# Reading a nanobody interface one swap at a time

Target: DUF6415 family natural product biosynthesis protein, from Streptomyces tendae: MRETASLLLAPDAETPSPERLEILHLTLTGMVHVAIPEIEVASGKLPKDDIPRACALACVGEARMRLRLPSGETFEKQLALTTKLARSVRALADHCQTLGCAS

Starting nanobody: EVQLVESGGGLVQPGGSLRLSCAASGRTSGISLVGWFRQAPGKGRELVASIISRNGSTYYPDSVEGRFTISRDNAKRMVYLQMNSLRAEDTAVYYCAADAYTRSGGRENYWGQGTQVTVSS

The two are predicted to dock like this:
Amino acid sequence: MRETASLLLAPDAETPSPERLEILHLTLTGMVHVAIPEIEVASGKLPKDDIPRACALACVGEARMRLRLPSGETFEKQLALTTKLARSVRALADHCQTLGCAS
Amino acid sequence: EVQLVESGGGLVQPGGSLRLSCAASGRTSGISLVGWFRQAPGKGRELVASIISRNGSTYYPDSVEGRFTISRDNAKRMVYLQMNSLRAEDTAVYYCAADAYTRSGGRENYWGQGTQVTVSS
């Protein structure tokens, strides 16, 4: 998860081709879909006021909203959306580690 | 075992900047995560920034991304929230919160008392 996100988020990341961007977008979307239920299961075992739980579920909520956004009409808009998904994937991976999600 | 005290809140004009501080004391080596939350009157609590102690990874919701920065100084046991380009909708009580491991291997959550940030003309 973090490795795929780094293809867009690393300081030296190169702008992908349109074909690579499409593949990255699908891959990151799939990673978000897998991570959300794992975080929700782990979070459900914690008290409602648990700080790691609150942080993780906020990230889940934002990631869900990003999945509902329409595809970008231009390469630049689609790159921006895919970069937001990469940020979500990186954050979800960190929260999964904190909560002890099953991998 | 961990105490958190926020400071740095106040009144600021739209477009202004403010830096919040969270002083941690007690068994701070066990802290695994620190988050800044805010709560406006009549609204629910909202996460605005978090930082993972192990690797320093940060998270921001879209509403504050690019304007707020969480950082830490482990030597001083401080976590900061730099808030730039403040807007009226940023008006809230801001809370520092932490998750920490206990000596028994469990985890405990700690909250500060809150500091008021008011963005107004």

Every structure and effect described here is computed from the modelled interface; none has been measured in an experiment.

## 1. L33Q, I52F, E108Y

The baseline, meaning the best design so far, is the starting nanobody, and numbers simply count along each chain. This mutant changes CDR1, CDR2 and CDR3 together. The binder's L33 only grazes the target's I51, C55 and H95, I52 rests against D94, and E108 has no steady partner. Does the trio help?

Prediction: affinity is much lower, so the baseline stays. The new side chains get no reliable placement. Polar Q among partly greasy neighbors may cost something, but the three swaps can't be separated.

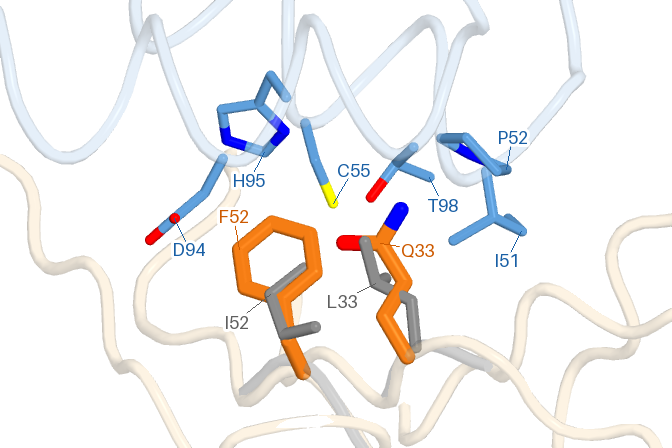
Swaps L33Q and I52F in orange, laid onto the earlier design's pose with the old side chains in gray and the target's I51, P52, C55, D94, H95 and T98 in blue. The close-ups each come from a single predicted structure, whose polar contacts are dashed; a bond that most other predictions lack is treated as absent in the text.

## 2. S50F, D99E, R107V

In CDR2, the binder's S50 brushes the target's C55. In CDR3, D99 leans on P52 but sits near D50, a matching negative charge, and R107 lightly touches L46, P52, T98 and L99. What happens when all three change?

Prediction: the mutant is less likely to bind, by the model, and the baseline stays. No dependable contacts are modelled for the new residues. E keeps the negative charge facing D50, which probably doesn't help, though the blame can't be assigned.

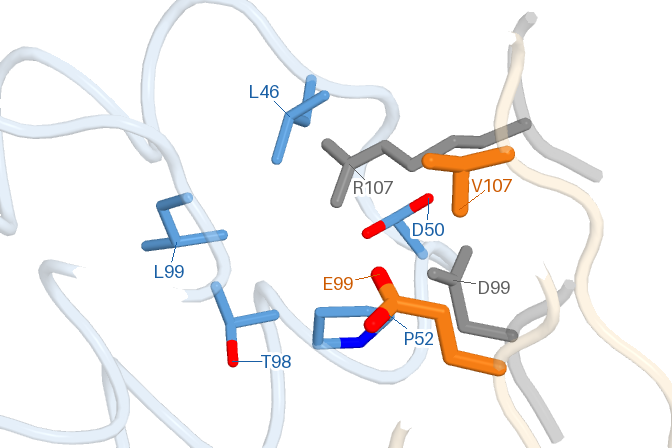
Swaps D99E and R107V near the target's L46, D50, P52, T98 and L99.

## 3. N109Y

The binder's N109, in CDR3, lies against the target's D50 and I51, and its side chain hydrogen-bonds to the backbone of I51. Can a large aromatic take over?

Prediction: the swap is predicted to weaken binding greatly, and the baseline stays. Where Y109 would sit is unclear in the model. Y is much bulkier than N and lacks its amide group, so it probably can't fill the same role.

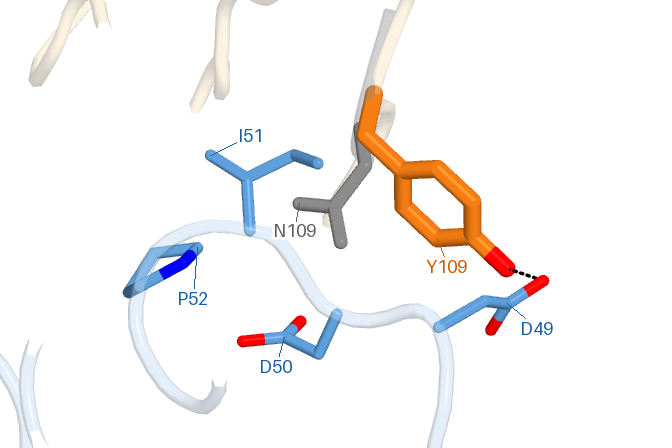
Swap N109Y beside the target's D49, D50, I51 and P52.

## 4. R54L, S57M, R107D

Two CDR2 residues and one in CDR3 change here. The binder's R54 skims the target's Q97, S57 hydrogen-bonds to D94, and R107 has only light contact with L46, P52, T98 and L99. Would greasier CDR2 side chains and a reversed CDR3 charge pay off?

Prediction: by a wide margin, this mutant is less likely to bind, by the model. The baseline stays, and the new contacts are unresolved. M57 can't replace the serine's hydrogen bond, a plausible part of the loss, but the swaps come bundled.

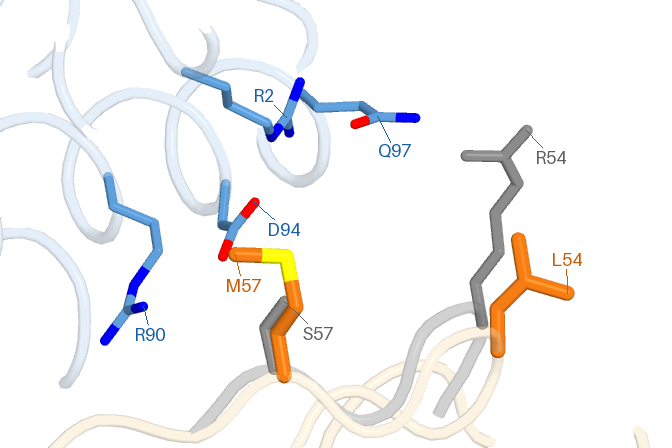
Swaps R54L and S57M, laid onto the earlier design's pose, with the target's R2, R90, D94 and Q97.

## 5. Y59W

Near the end of CDR2, the binder's Y59 sits against the target's C59 and E62 and also hydrogen-bonds to E62. Is a larger aromatic worth risking that bond?

Prediction: affinity is higher, and this mutant becomes the baseline. W59 covers A58 as well as C59 and E62, while the hydrogen bond to E62 is gone. The broader aromatic surface probably more than makes up for it.

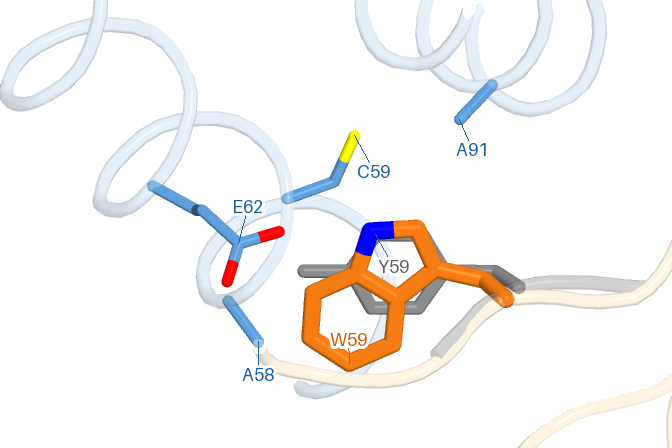
Swap Y59W against the target's A58, C59, E62 and A91.

## 6. S57M

The binder's S57, in CDR2, still hydrogen-bonds to the target's D94. This time S57M comes alone. Is a longer, greasy side chain a fair trade?

Prediction: the swap is predicted to weaken binding, so the baseline stays. M57 has no trustworthy position in the model. Methionine can't supply the lost hydrogen bond to a charged aspartate, which likely explains the drop.

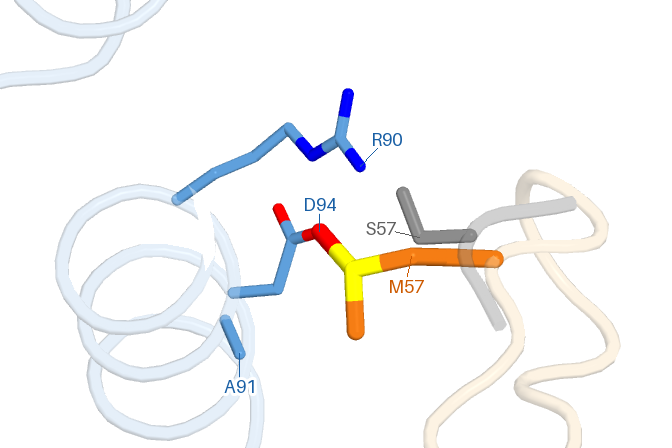
Swap S57M near the target's R90, A91 and D94.

## 7. L33A, I52R, R54D

The binder's L33, in CDR1, rests on the target's C55. In CDR2, I52 touches D94, while R54 hydrogen-bonds to Q97 but lies close to R2, another positive charge. Could rearranging the charges help?

Prediction: binding is expected to be far weaker, and the baseline stays. The model can't place the new side chains with any certainty. A33 offers less greasy surface than leucine, one possible cost among three inseparable changes.

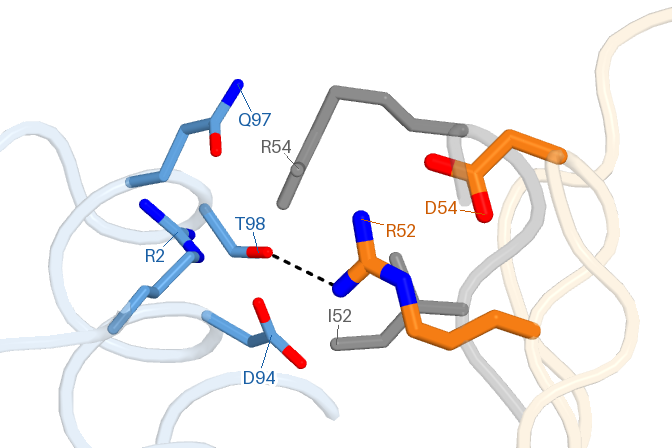
Swaps R54D and I52R around the target's R2, D94, Q97 and T98.

## 8. N109L

Back in CDR3, the binder's N109 holds the backbone of the target's I51 through its side chain and also touches D50 and I51. Leucine is close to asparagine in size but purely greasy. Is size enough?

Prediction: affinity is much lower, and the baseline stays. No clear arrangement emerges for L109. Leucine can't form the hydrogen bond to I51, so polarity seems to matter here.

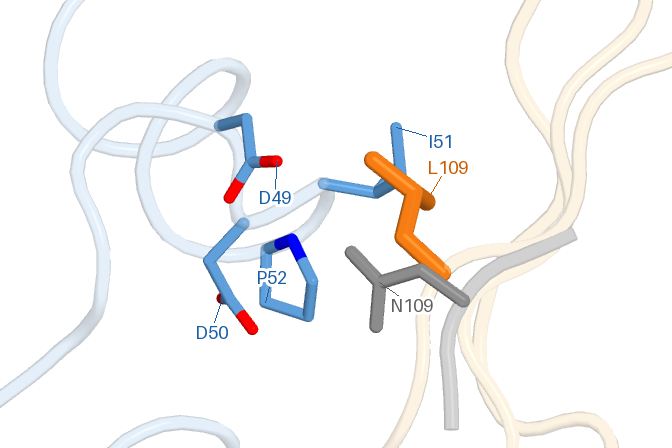
Swap N109L, laid onto the earlier design's pose, with the target's D49, D50, I51 and P52.

## 9. L33M, N55D, R107K

The binder's L33 lies on the target's C55, N55 in CDR2 hydrogen-bonds to D94, and R107 in CDR3 brushes P52 and T98. Each swap looks modest. Do they add up to a gain?

Prediction: the mutant is much less likely to bind, by the model, so the baseline stays. Its contacts can't be read with confidence. D55 would bring a negative charge toward D94, a likely penalty, though this test doesn't isolate it.

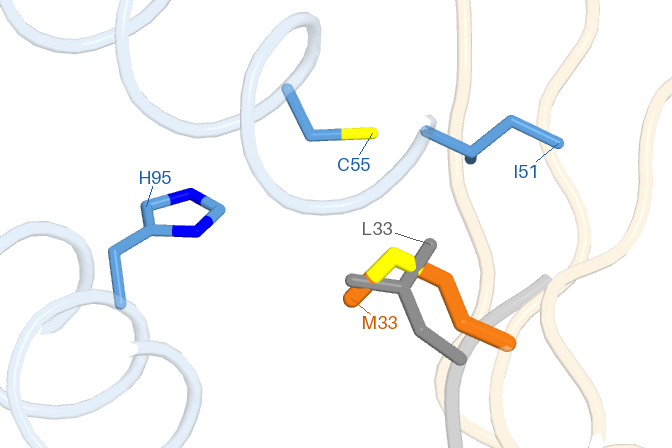
Swap L33M beside the target's I51, C55 and H95.

## 10. I52H, S57Y, W59H

All three swaps fall in CDR2. The binder's I52 rests against the target's D94, S57 hydrogen-bonds to D94, and W59 covers A58, C59 and E62. Do three ring-bearing side chains do better?

Prediction: this combination is predicted to weaken binding severely. The baseline stays, with no firm position for any new residue. Histidine is smaller and more polar than tryptophan, so W59H may give up useful cover, but the other swaps could share the blame.

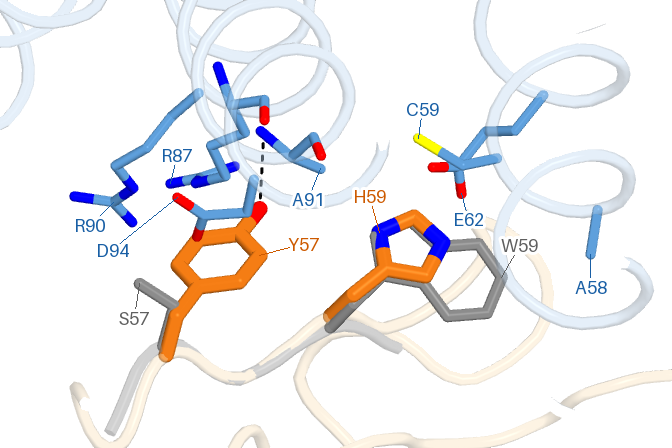
Swaps W59H and S57Y near the target's A58, C59, E62, R87, R90, A91 and D94.

## 11. N55D

Now N55D stands alone. The binder's N55 hydrogen-bonds to the target's D94, and aspartate is nearly the same size. Does the added charge matter?

Prediction: affinity is lower, and the baseline stays. D55 now sits near D94 with the hydrogen bond gone. Two negative charges in close quarters probably repel.

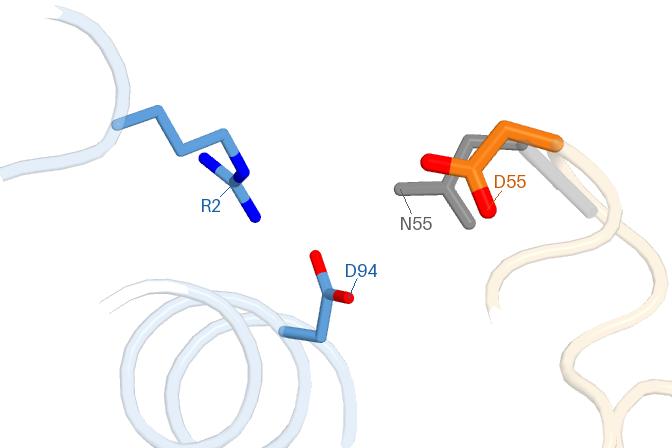
Swap N55D facing the target's R2 and D94.

## 12. I52F

The binder's I52, in CDR2, touches only the target's D94. Here I52F is tried by itself, with W59 already in place. Does an aromatic ring find more to hold?

Prediction: the swap is predicted to strengthen binding by a large margin, and this mutant becomes the baseline. F52 reaches H95 as well as D94. Elsewhere, L33 now meets P52 and D62 gains a salt bridge with K84, while F37 loses I51. The larger aromatic surface is a likely source of the gain.

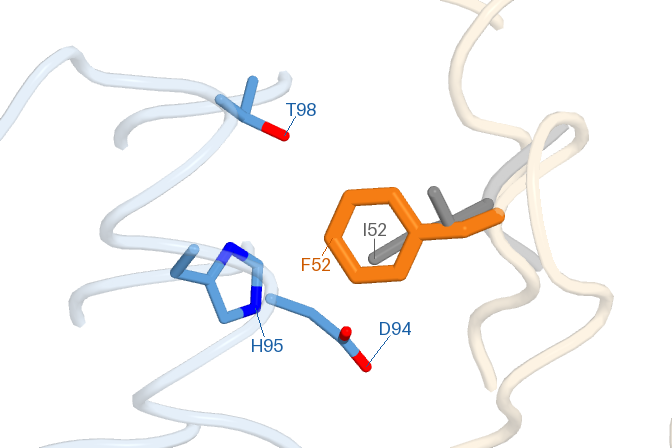
Swap I52F against the target's D94, H95 and T98.

## 13. F52Y, W59Y, D99N

The binder's F52 rests on the target's D94 and H95, W59 covers A58, C59, E62 and A91, and D99 touches P52 while crowding D50 with like charge. Can two tyrosines and a neutral N do as well?

Prediction: far weaker binding is expected, and the baseline stays. None of the three new side chains is placed reliably. Tyrosine offers less surface than tryptophan at 59, which may contribute, but the effects remain entangled.

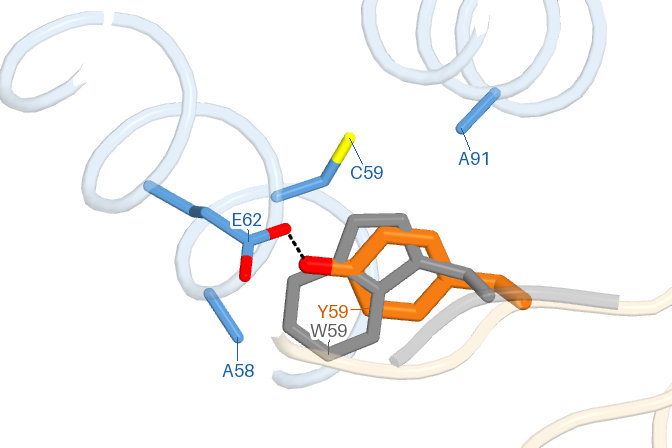
Swap W59Y with the target's A58, C59, E62 and A91.

## 14. W59F, N109R, Y110L

The binder's W59 covers the target's A58, C59, E62 and A91. In CDR3, N109 touches I51 and hydrogen-bonds to its backbone, and Y110 just meets I51. Does this mix hold?

Prediction: by the model, the mutant is much less likely to bind, and the baseline stays. Its new contacts are left undefined. Arginine lacks asparagine's compact amide, a possible reason, though all three positions changed at once.

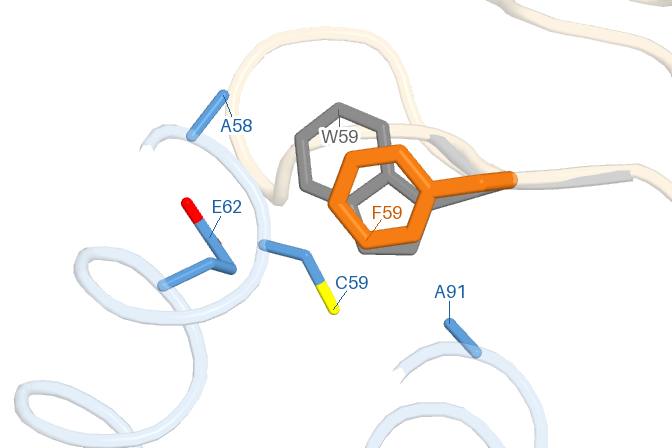
Swap W59F, laid onto the earlier design's pose, with the target's A58, C59, E62 and A91.

## 15. L33V

The binder's L33, in CDR1, lies against the target's P52 and C55. Valine is also greasy, only slightly smaller. Does such a small trim matter?

Prediction: affinity is much lower, so the baseline stays. V33 gets no clear placement, and the contacts don't explain so large a drop. Lost bulk is only a tentative guess.

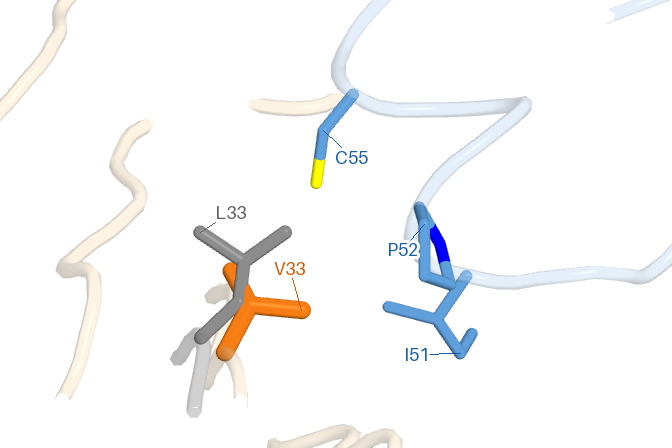
Swap L33V near the target's I51, P52 and C55.

## 16. W59M

The binder's W59 spans the target's A58, C59, E62 and A91. Methionine is greasy and flexible but has no ring. Can it cover the same ground?

Prediction: the swap is predicted to weaken binding greatly, and the baseline stays. M59 keeps A58 and C59 but loses E62 and A91, and the binder's D62 loses its salt bridge with K84. The smaller contact surface probably accounts for much of this.

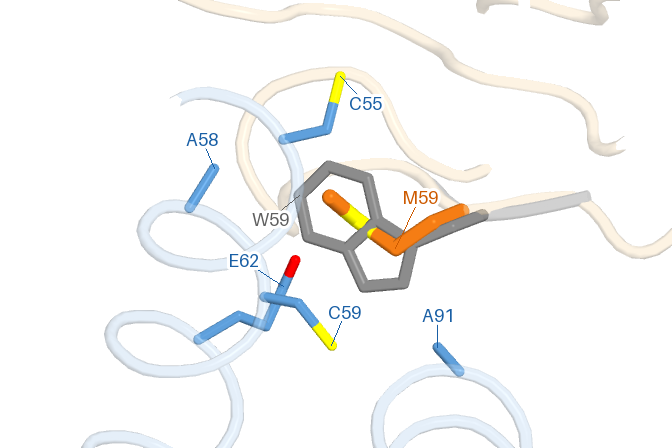
Swap W59M beside the target's C55, A58, C59, E62 and A91.

## 17. L33V, R54Y, D99N

The binder's L33 sits on the target's P52 and C55, R54 barely meets Q97, and D99 touches P52 while its charge opposes D50. What does this trio do?

Prediction: affinity is higher, and this mutant becomes the baseline. V33 keeps both contacts. Y54 hydrogen-bonds to R2 and D94 and lies against D94, Q97 and T98, while N99 hydrogen-bonds to D50 and still touches P52. S32 and F52 now reach T98, and F37 regains I51. The new contacts at 54 and 99 may outweigh any cost of L33V, but neither swap is tested alone.

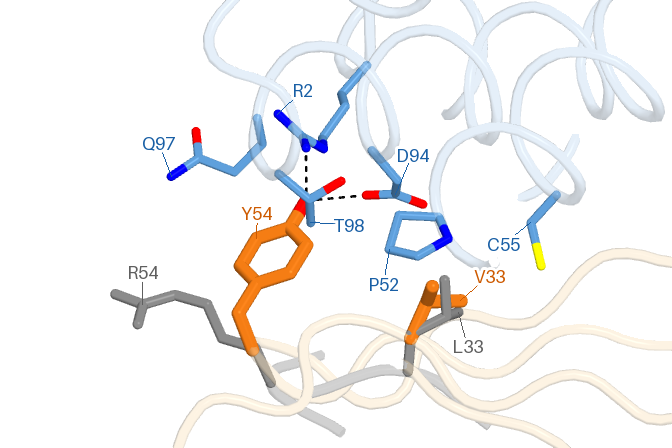
Swaps R54Y and L33V with the target's R2, P52, C55, D94, Q97 and T98.

## 18. S32H

The binder's S32, in CDR1, rests against the target's T98. Would a larger ring there add contact?

Prediction: the mutant is far less likely to bind, by the model, and the baseline stays. H32 has no dependable position, so the contacts don't settle why. Its extra bulk may simply not fit.

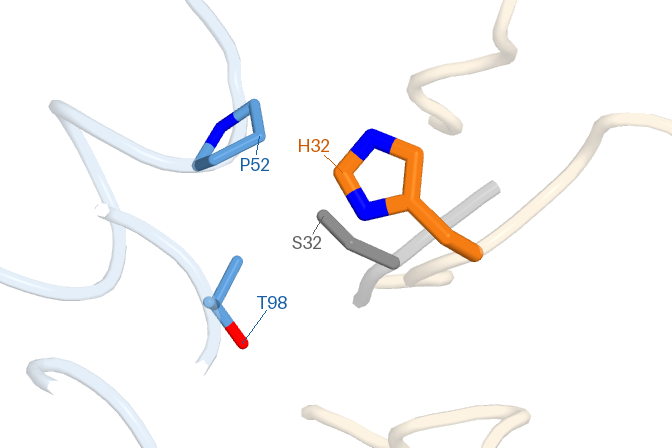
Swap S32H near the target's P52 and T98.

## What this target wants from a binder

The overall best is the mutant from trial 17, with Y59W, I52F, L33V, R54Y and D99N, and its predicted affinity is far higher than the start's: EVQLVESGGGLVQPGGSLRLSCAASGRTSGISVVGWFRQAPGKGRELVASIFSYNGSTWYPDSVEGRFTISRDNAKRMVYLQMNSLRAEDTAVYYCAANAYTRSGGRENYWGQGTQVTVSS

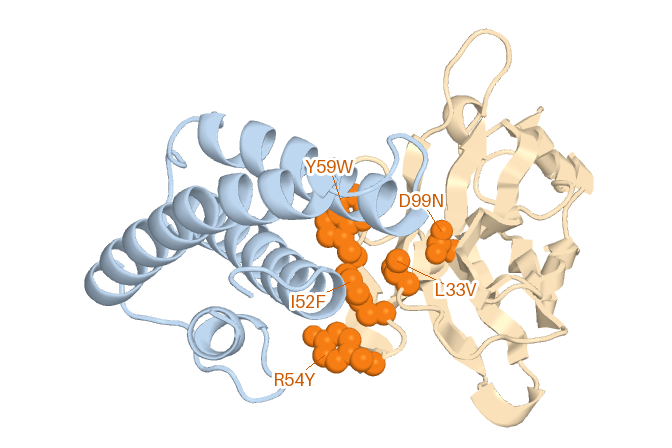
The whole final complex, target in pale blue and binder in pale orange, with the side chains that differ from the start as orange spheres.

The predictions favor broad aromatic cover from CDR2. At 59, W beats both Y and M in single swaps; H and F appear only in losing bundles. At 52, F is strongly favored over I once W59 is present, although the same swap sits in a losing trio before that. Y, H and R at 52 are tested only in company.

Around the target's D94, the predictions favor small polar side chains that hydrogen-bond: N at 55 and S at 57. A negative charge at 55 or a greasy M at 57 is best avoided. In CDR3, N109 looks hard to replace, since both Y and L fail badly alone. S32 is best kept small, given the result with H.

Other lessons are softer. Y54 and N99 make promising contacts with R2, D94 and D50, but they arrive together, and D99N also appears in a losing trio. Position 33 stays greasy in the best design, yet L33V alone is predicted to hurt, so its value seems to depend on its partners. The binder's D62, never changed, forms salt bridges with R66 and K84 and seems worth keeping.